# Fitting a nanobody to a site of loops, strands and helices

How can one binder satisfy a surface that mixes opposite charges, greasy side chains and exposed backbone? Polar groups need partners once water is pushed aside, while nonpolar groups need a close fit. That is the problem posed by this site on a putative transmembrane protein from Alphaproteobacteria. All structures and binding effects described here are model predictions, not experimental findings.

Target sequence: MLSALNTARRSDGQGPLVISESLCRAALSHARDLAGQGLVGHRGTDGSTPAMRAPRTGFDGRVLGEVVARAPDHEVSVLRDWLDQPESRAVLLDPQARQMGVARHVTPDGMGWWVLLVGTGGDQG

Starting nanobody (VHH): EVQLVESGGGLVQPGGSLRLSCAASGFTISSYVMAWFRQAPGKEREFVAESFDSRNIRYGASVVGRFTMSRDDSKNTVYLQMNSLRAEDTAVYYCAAQRKYRADDPIDYWGQGTLVTVSS

Structure prediction before any mutation:
């Protein structure tokens, strides 16, 4: 995921992202929450937003965006689909972004629940 | 100019139903998470429902099972069907829009609100 996104960012004239372990933990927590809800969205069952959730796992920067998807567990083109849509593409290619976290949660029915966060100003980058 | 205009509020008896509409102009709702909030007198604004798209709609605990949100992107309009209304549902109901995938909390656009009064 990171290598492919950084290739797309370089082609767009943007700087590379680095993995934030804190953002990966926040992404996994939200992916599990979405699976429990049975729907995609940004709000957690506790009413939380991405900006509220990231500090819970130790991310000390600013969250710029969150992309979400529900796709079969063998679907490996989630990044391609996000880059093909203008709204999600704008988040993934944000010039200010410096860190990312990504997670997938697979439910027993084989569905994948994907969350990717981008942030800036974190200590991981 | 961007506008969100709510309609359909009014006076209704407990157990009754109302359908709210919110017509958007100046932007296309398909790129937005659309939401309903409400504010009762003397209380903070409360989340009611949000629609990420037509298939992904989330409700606040106080209204789940009684309210149904829907959206019609071709008419640039969202709806809130309110059933089994109670006195505590009395509030000004606001339509709201936030651009998809942005992480910050600010709602990009708010409507002016429509009053719903549930009273004997």
């Amino acid at each position: 995921m990171l290598s492919a996104l950084n290739t797309a960012r370089r082609s767009d004239g943007q700087g590379p992202l680095v993995i934030s372990e804190s953002l990966c933990r926040a992404a996994l927590s939200h992916a599990r929450d979405l699976a429990g809800q049975g729907l995609v969205g940004h709000r957690g069952t506790d009413g939380s937003t991405p900006a509220m959730r990231a500090p819970r796992t130790g991310f000390d920067g600013r969250v710029l965006g969150e992309v979400v998807a529900r796709a079969p567990d063998h679907e490996v083109s989630v990044l391609r689909d996000w880059l093909d849509q203008p709204e999600s593409r704008a988040v993934l290619l944000d010039p200010q972004a410096r860190q990312m976290g990504v997670a997938r949660h697979v439910t027993p029915d084989g569905m994948g629940w994907w969350v990717l966060l981008v942030g800036t100003g974190g200590d991981q980058g | 100019e961007v506008q969100l205009v709510e309609s359909g509020g009014g006076l209704v008896q407990p157990g009754g139903s109302l359908r709210l509409s919110c017509a958007a102009s100046g932007f296309t709702i398909s790129s937005y998470v659309m939401a309903w909030f409400r504010q009762a007198p003397g209380k903070e604004r409360e989340f009611v429902a949000e629609s990420f798209d037509s298939r992904n709609i989330r409700y606040g605990a106080s209204v789940v099972g009684r309210f149904t949100m829907s959206r019609d992107d071709s008419k640039n309009t969202v709806y809130l069907q309110m059933n089994s209304l109670r006195a505590e549902d009395t509030a000004v109901y606001y339509c709201a829009a936030q651009r998809k995938y942005r992480a910050d909390d600010p709602i990009d656009y708010w409507g002016q609100g429509t009053l719903v009064t549930v009273s004997s």

Numbering is sequential along each chain and follows no antibody scheme. Mutations always belong to the binder, and the target's residues are marked as such. Each design is built on, and compared with, the best so far, called the reference.

## CDR2 and the center of CDR3

What happens when E50D, R58N and A103T are made together? In CDR2, E50 forms a salt bridge with target R43, while R58 rests against that like-charged residue and hydrogen-bonds to the backbone of target G44. In CDR3, A103 lies against target P50, V63 and G65 and pairs backbones with target L64.

Result: The calculation strongly disfavors this design and finds no reliable pose. A shorter acid may not reach the arginine, and threonine may crowd its neighbors, but the causes cannot be separated.

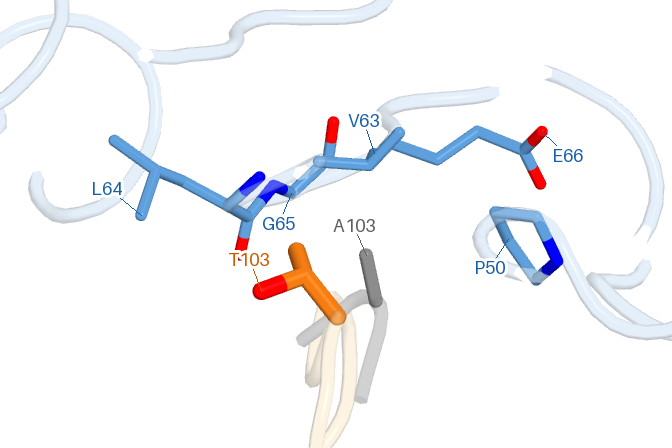
A103T laid onto the reference pose near target P50, V63 and L64, with the old side chain gray, the new one orange and target residues blue. Throughout, dashed lines are the polar contacts of just the one model drawn; only those that persist from model to model count as bonds in the text.

What does F52Y do? This CDR2 ring sits against target V40, G41, H42 and V68.

Result: The calculation rates it about level, and the reference stays. Tyrosine keeps the same partners, suggesting that the ring matters more than the added hydroxyl. Elsewhere, R58 loses its hydrogen bond and R102 its salt bridge to target D94.

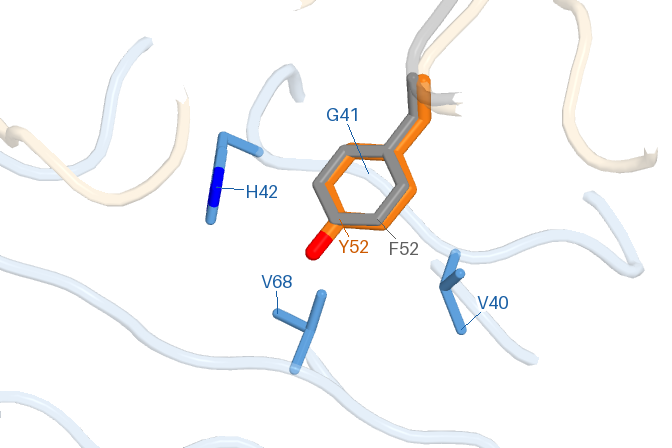
F52Y beside target V40, G41, H42 and V68.

How do R58K, Y101Q and D105T fare? R58 lies against target R43, and D105 has no steady partner. In CDR3, Y101 contacts target H42, E66, V67, E87, S88 and V91, and its backbone hydrogen-bonds to target H42 and E66.

Result: The set is heavily disfavored, with no dependable placement. Glutamine offers less packing surface than tyrosine, a plausible cause that is not tested alone.

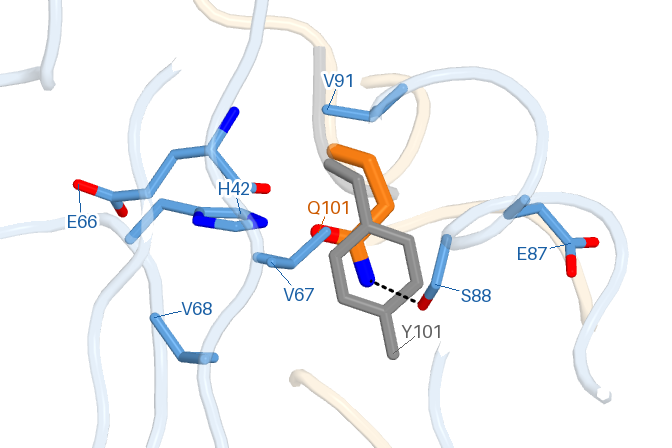
Y101Q among target H42, E66, V67, E87 and V91.

What follows from N56K, K100R and Y101R? N56 in CDR2 touches target L39 and V40 and hydrogen-bonds to the latter's backbone. K100 grazes target H42, and Y101 spans the target's strand and helix.

Result: This design is strongly disfavored and has no settled pose. Although target E66 and E87 are nearby, added positive charge may be poor compensation for a ring that also covers valines.

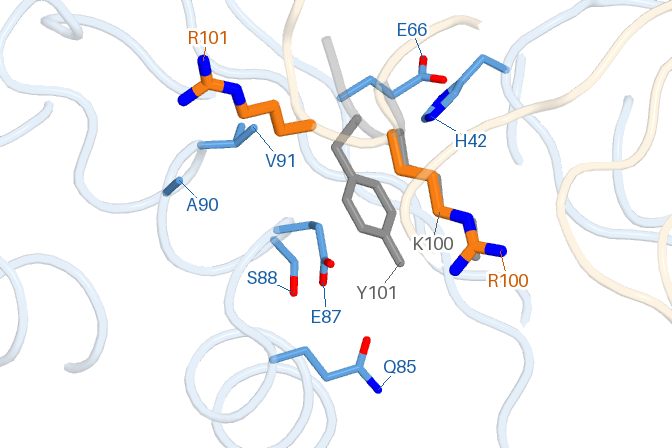
Y101R and K100R laid onto the reference pose near target H42, E66, E87 and V91.

What about F52V, Y101N and R102V? F52 covers the target loop around G41, Y101 reaches target V67 and V91, and R102 pairs with target D94.

Result: The calculation disfavors the combination by a wide margin and cannot place it reliably. Removing both rings probably strips away much of the packing.

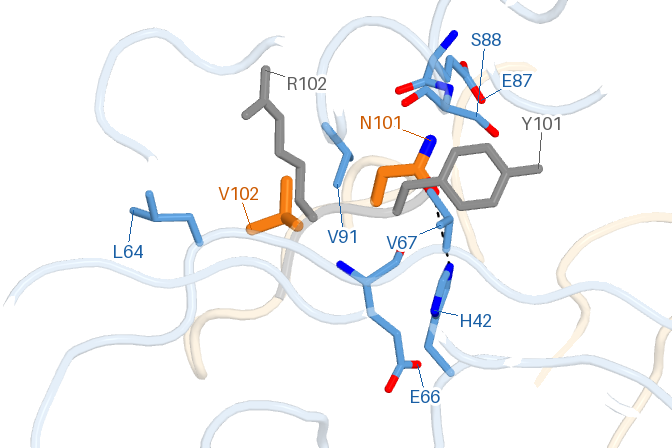
Y101N and R102V near target H42, E66, V91 and L64.

## CDR1 and the far side of CDR3

How does the interface respond to S31T, R102S and D105N? S31 in CDR1 hydrogen-bonds to target E87, R102 has its salt bridge to target D94, and D105 lacks a consistent contact.

Result: The design is disfavored by the calculation. T31 touches target E87 without the hydrogen bond, S102 only brushes target P50, and N105 skims the target around R43 and T49. A103 gains a backbone bond to target A51, but the lost polar pairings may outweigh it.

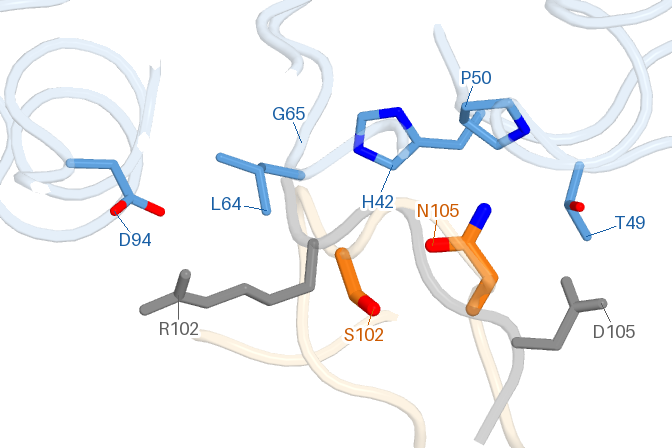
R102S and D105N near target H42, T49, P50 and D94.

What is the effect of P106E? This CDR3 proline makes no steady contact with the target.

Result: The calculation favors P106E, which enters the reference. E106 has no steady partner either, but the backbone of A103 now hydrogen-bonds to target T49 and A51. Proline restricts backbone geometry, so removing it may let the loop settle differently. The gain comes despite losing the E50 and R102 salt bridges and the R58 hydrogen bond.

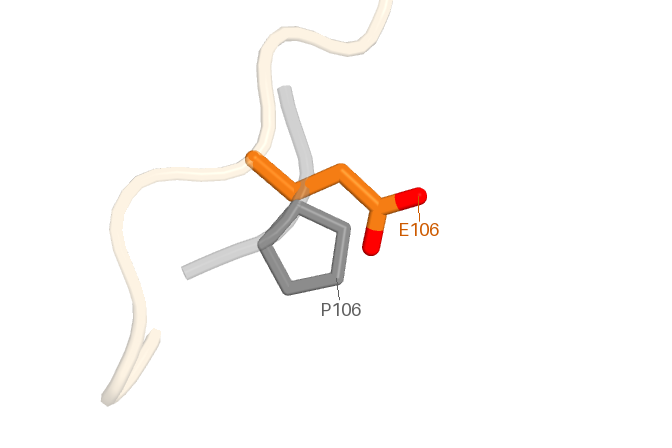
P106E, with no target residue close enough to be drawn.

How does A103H compare? The alanine now touches target V63, with backbone bonds to target T49 and A51.

Result: It is strongly disfavored. Histidine keeps those interactions and adds contact with target L64, so the contacts do not explain the drop. A bulky, polar ring may be costly in so close a space.

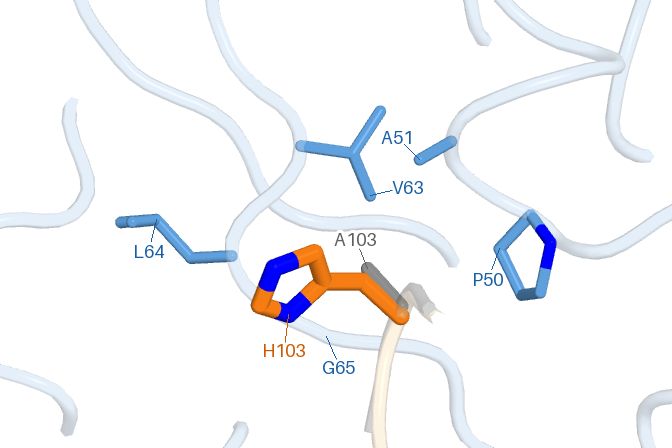
A103H beside target P50, A51, V63 and L64.

## The target loop facing CDR2

What does R58Q change? R58 presses against target R43, bringing positive charges together.

Result: The calculation is essentially indifferent, so the reference is unchanged. Q58 hydrogen-bonds to target Q37 and the backbone of target R43, and E50 regains its salt bridge. However, A103 loses its bonds to target T49 and A51, which may cancel the benefit.

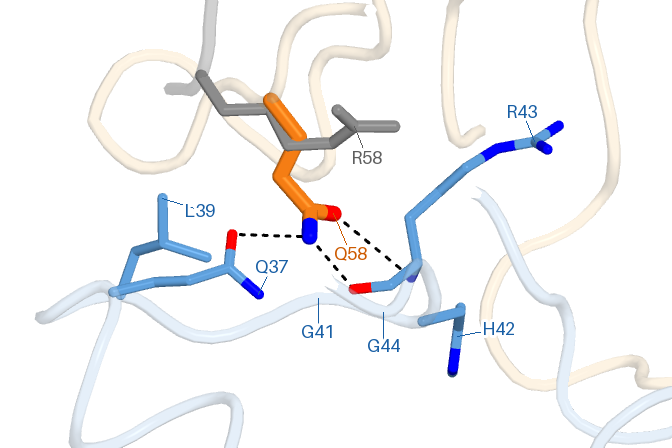
R58Q near target Q37, L39, R43 and G44.

What does F52V do on its own? The phenylalanine covers target V40, G41, H42 and V68.

Result: This mutation is sharply disfavored, leaving no reliable pose. Valine is also hydrophobic, so greasiness alone seems insufficient. Since tyrosine is tolerated, the site probably needs the reach and flat face of a ring.

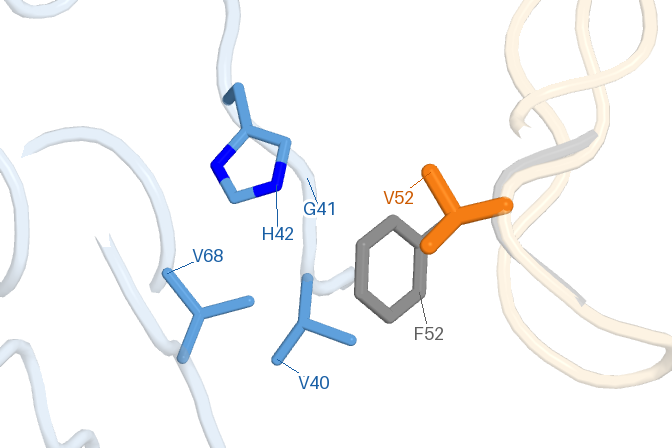
F52V laid onto the reference pose beside target V40, G41, H42 and V68.

How do V33I, R58Q and Q98L work together? V33 in CDR1 and Q98 in CDR3 have no steady target contacts, while R58 adjoins target R43.

Result: The trio is favored by the calculation, and all three mutations carry forward. Q58 bonds to target Q37 and the backbone of target R43, whose side chain again meets binder E50 and F47. I33 just reaches target H42, and L98 has no steady partner. Because R58Q alone is neutral, the other mutations probably contribute, perhaps by supporting the loops.

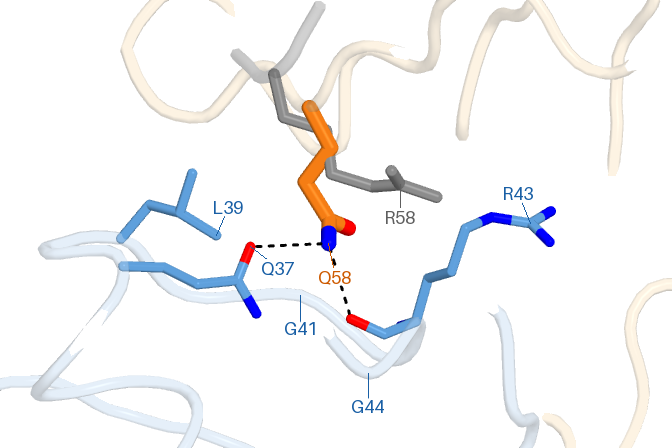
R58Q beside target Q37, G41, R43 and G44.

## CDR3 along the target strand

What comes of A103V? In this reference, alanine touches target V63 and L64 and pairs backbones with target A51.

Result: The calculation strongly disfavors it. Valine contacts target P50, V63 and G65, but Y101 loses its backbone bonds to target H42 and E66. The branched side chain appears to push the neighboring backbone out of position.

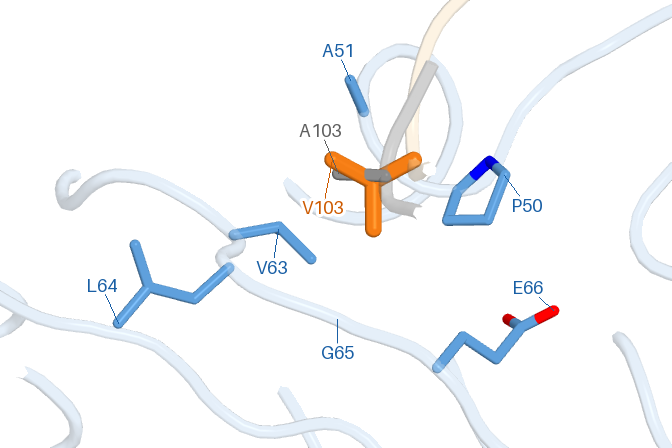
A103V among target P50, A51, V63, G65 and E66.

What happens with S31H, Y101R and A103I? S31 now only grazes target E87, Y101 bonds to target H42 and E66, and A103 lies against target V63 and L64.

Result: This design is heavily disfavored. H31 remains marginal, while R101 touches target V91 but loses the tyrosine's hydrogen bonds and broad packing. I103 contacts more of the target, yet its bulk may disturb the loop as valine seems to.

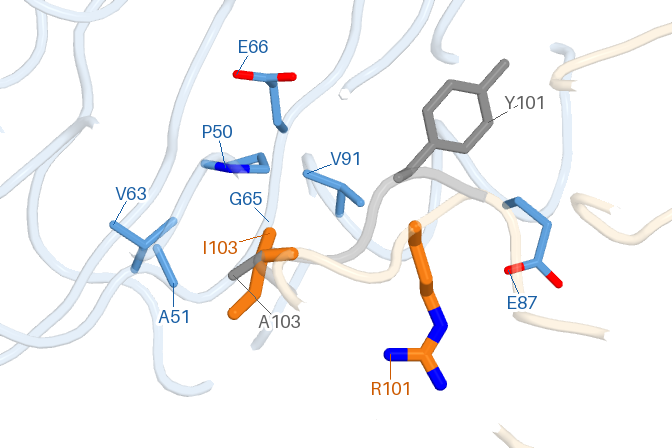
Y101R and A103I near target P50, V63, E66 and V91.

And what of S31T, R102S and A103V? S31 brushes target E87, R102 lightly touches target H42, P50, G65 and E66, and A103 sits by target V63.

Result: The calculation disfavors them by a large margin. T31 and S102 make only glancing contacts, and Y101 again loses its backbone bonds. This repeats the pattern of A103V alone, making valine the likely cause.

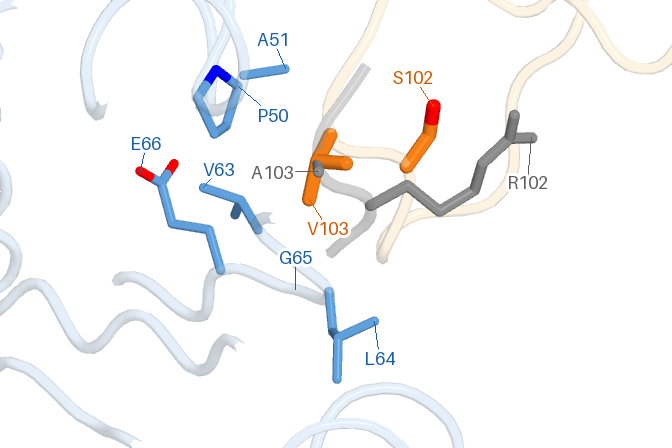
A103V and R102S near target P50, V63, G65 and E66.

## Across the CDRs

How do E50A, R102S and A103L fare? E50 neutralizes target R43, R102 touches the target only lightly, and A103 adjoins target V63 and L64.

Result: They are strongly disfavored, and no trustworthy pose emerges. The lost salt bridge and the bulk at binder position 103 are both plausible causes.

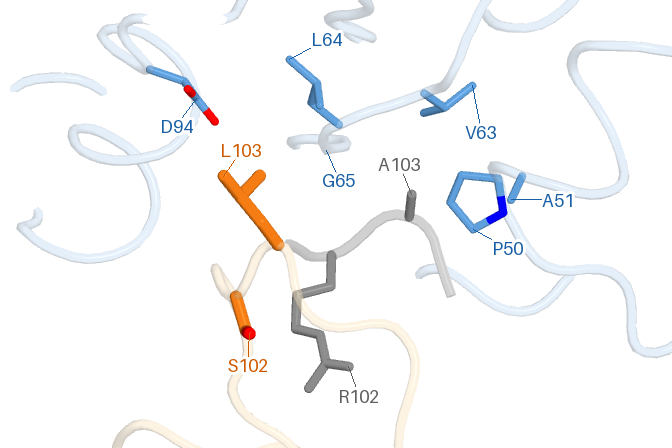
A103L and R102S laid onto the reference pose near target P50, V63, L64 and D94.

What follows from F52T, Q58Y and D105H? F52 covers the target loop, and Q58 bonds to target Q37 and R43. D105 by now forms a salt bridge with target R43 and touches target T49.

Result: The calculation sharply disfavors this set and gives no dependable pose. Losing the ring at binder position 52 could suffice, judging by F52V, though the partners of target R43 change too.

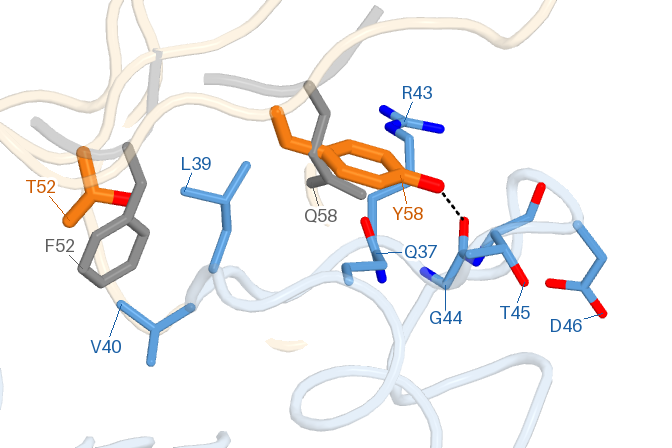
Q58Y and F52T near target Q37, V40, R43 and G44.

What do S31K, F52Y and R102K do together? S31 grazes target E87, F52 rests on target V40, G41, H42 and V68, and R102 skims the target around P50 and G65.

Result: The design is favored and becomes the reference. K31 forms a salt bridge with target E87, Y52 keeps the ring's contacts, and K102 stays peripheral. The new charge pair is an appealing explanation, especially as F52Y alone was neutral earlier, but S31K is never isolated.

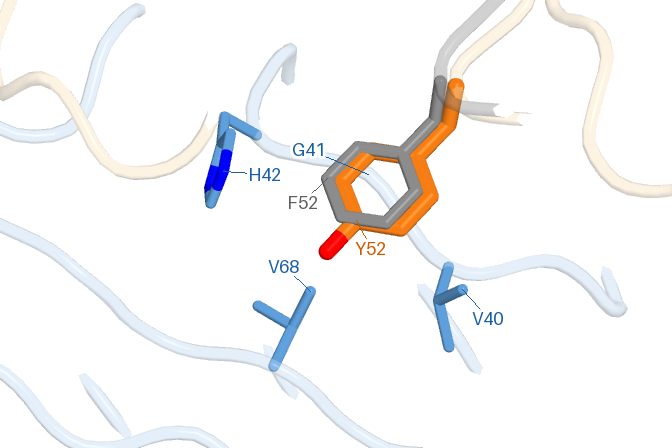
F52Y against target V40, G41, H42 and V68.

## What the target asks of a binder

The best design carries S31K, V33I, F52Y, R58Q, Q98L, R102K and P106E. The calculation strongly favors it over the start and predicts its interface with confidence.

Best sequence: EVQLVESGGGLVQPGGSLRLSCAASGFTISKYIMAWFRQAPGKEREFVAESYDSRNIQYGASVVGRFTMSRDDSKNTVYLQMNSLRAEDTAVYYCAALRKYKADDEIDYWGQGTLVTVSS

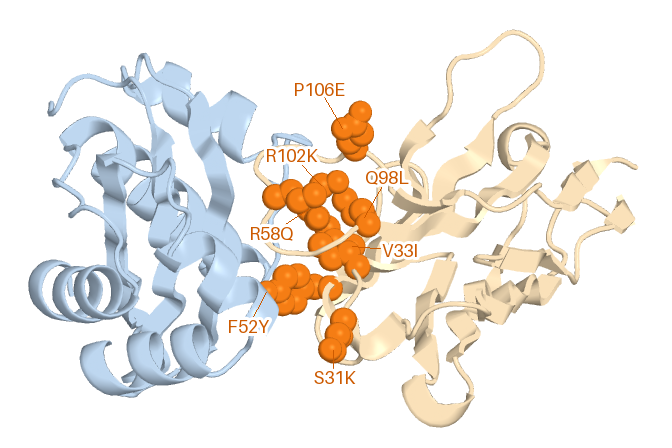
The whole final complex, with the target pale blue, the binder pale orange and side chains that differ from the start as orange spheres.

The predictions favor an aromatic ring at binder position 52, over target V40, G41, H42 and V68. They also favor keeping Y101, which reaches target V67 and V91 and pairs backbones with target E66, although it is only ever replaced alongside other mutations. Position 103 is best left as alanine, apparently small enough to let the CDR3 backbone approach the target.

Around target R43, the favored arrangement combines binder E50 and D105 as acidic partners, framework F47 for packing and a neutral Q58 for hydrogen bonds. Binder N56 holds the backbone of target V40, and K31 complements target E87, though these are not tested singly. Away from direct contact, glutamate is preferred to proline at binder position 106.

The predictions argue against trading either central ring for a small or charged side chain, and against enlarging A103, even when doing so adds contacts.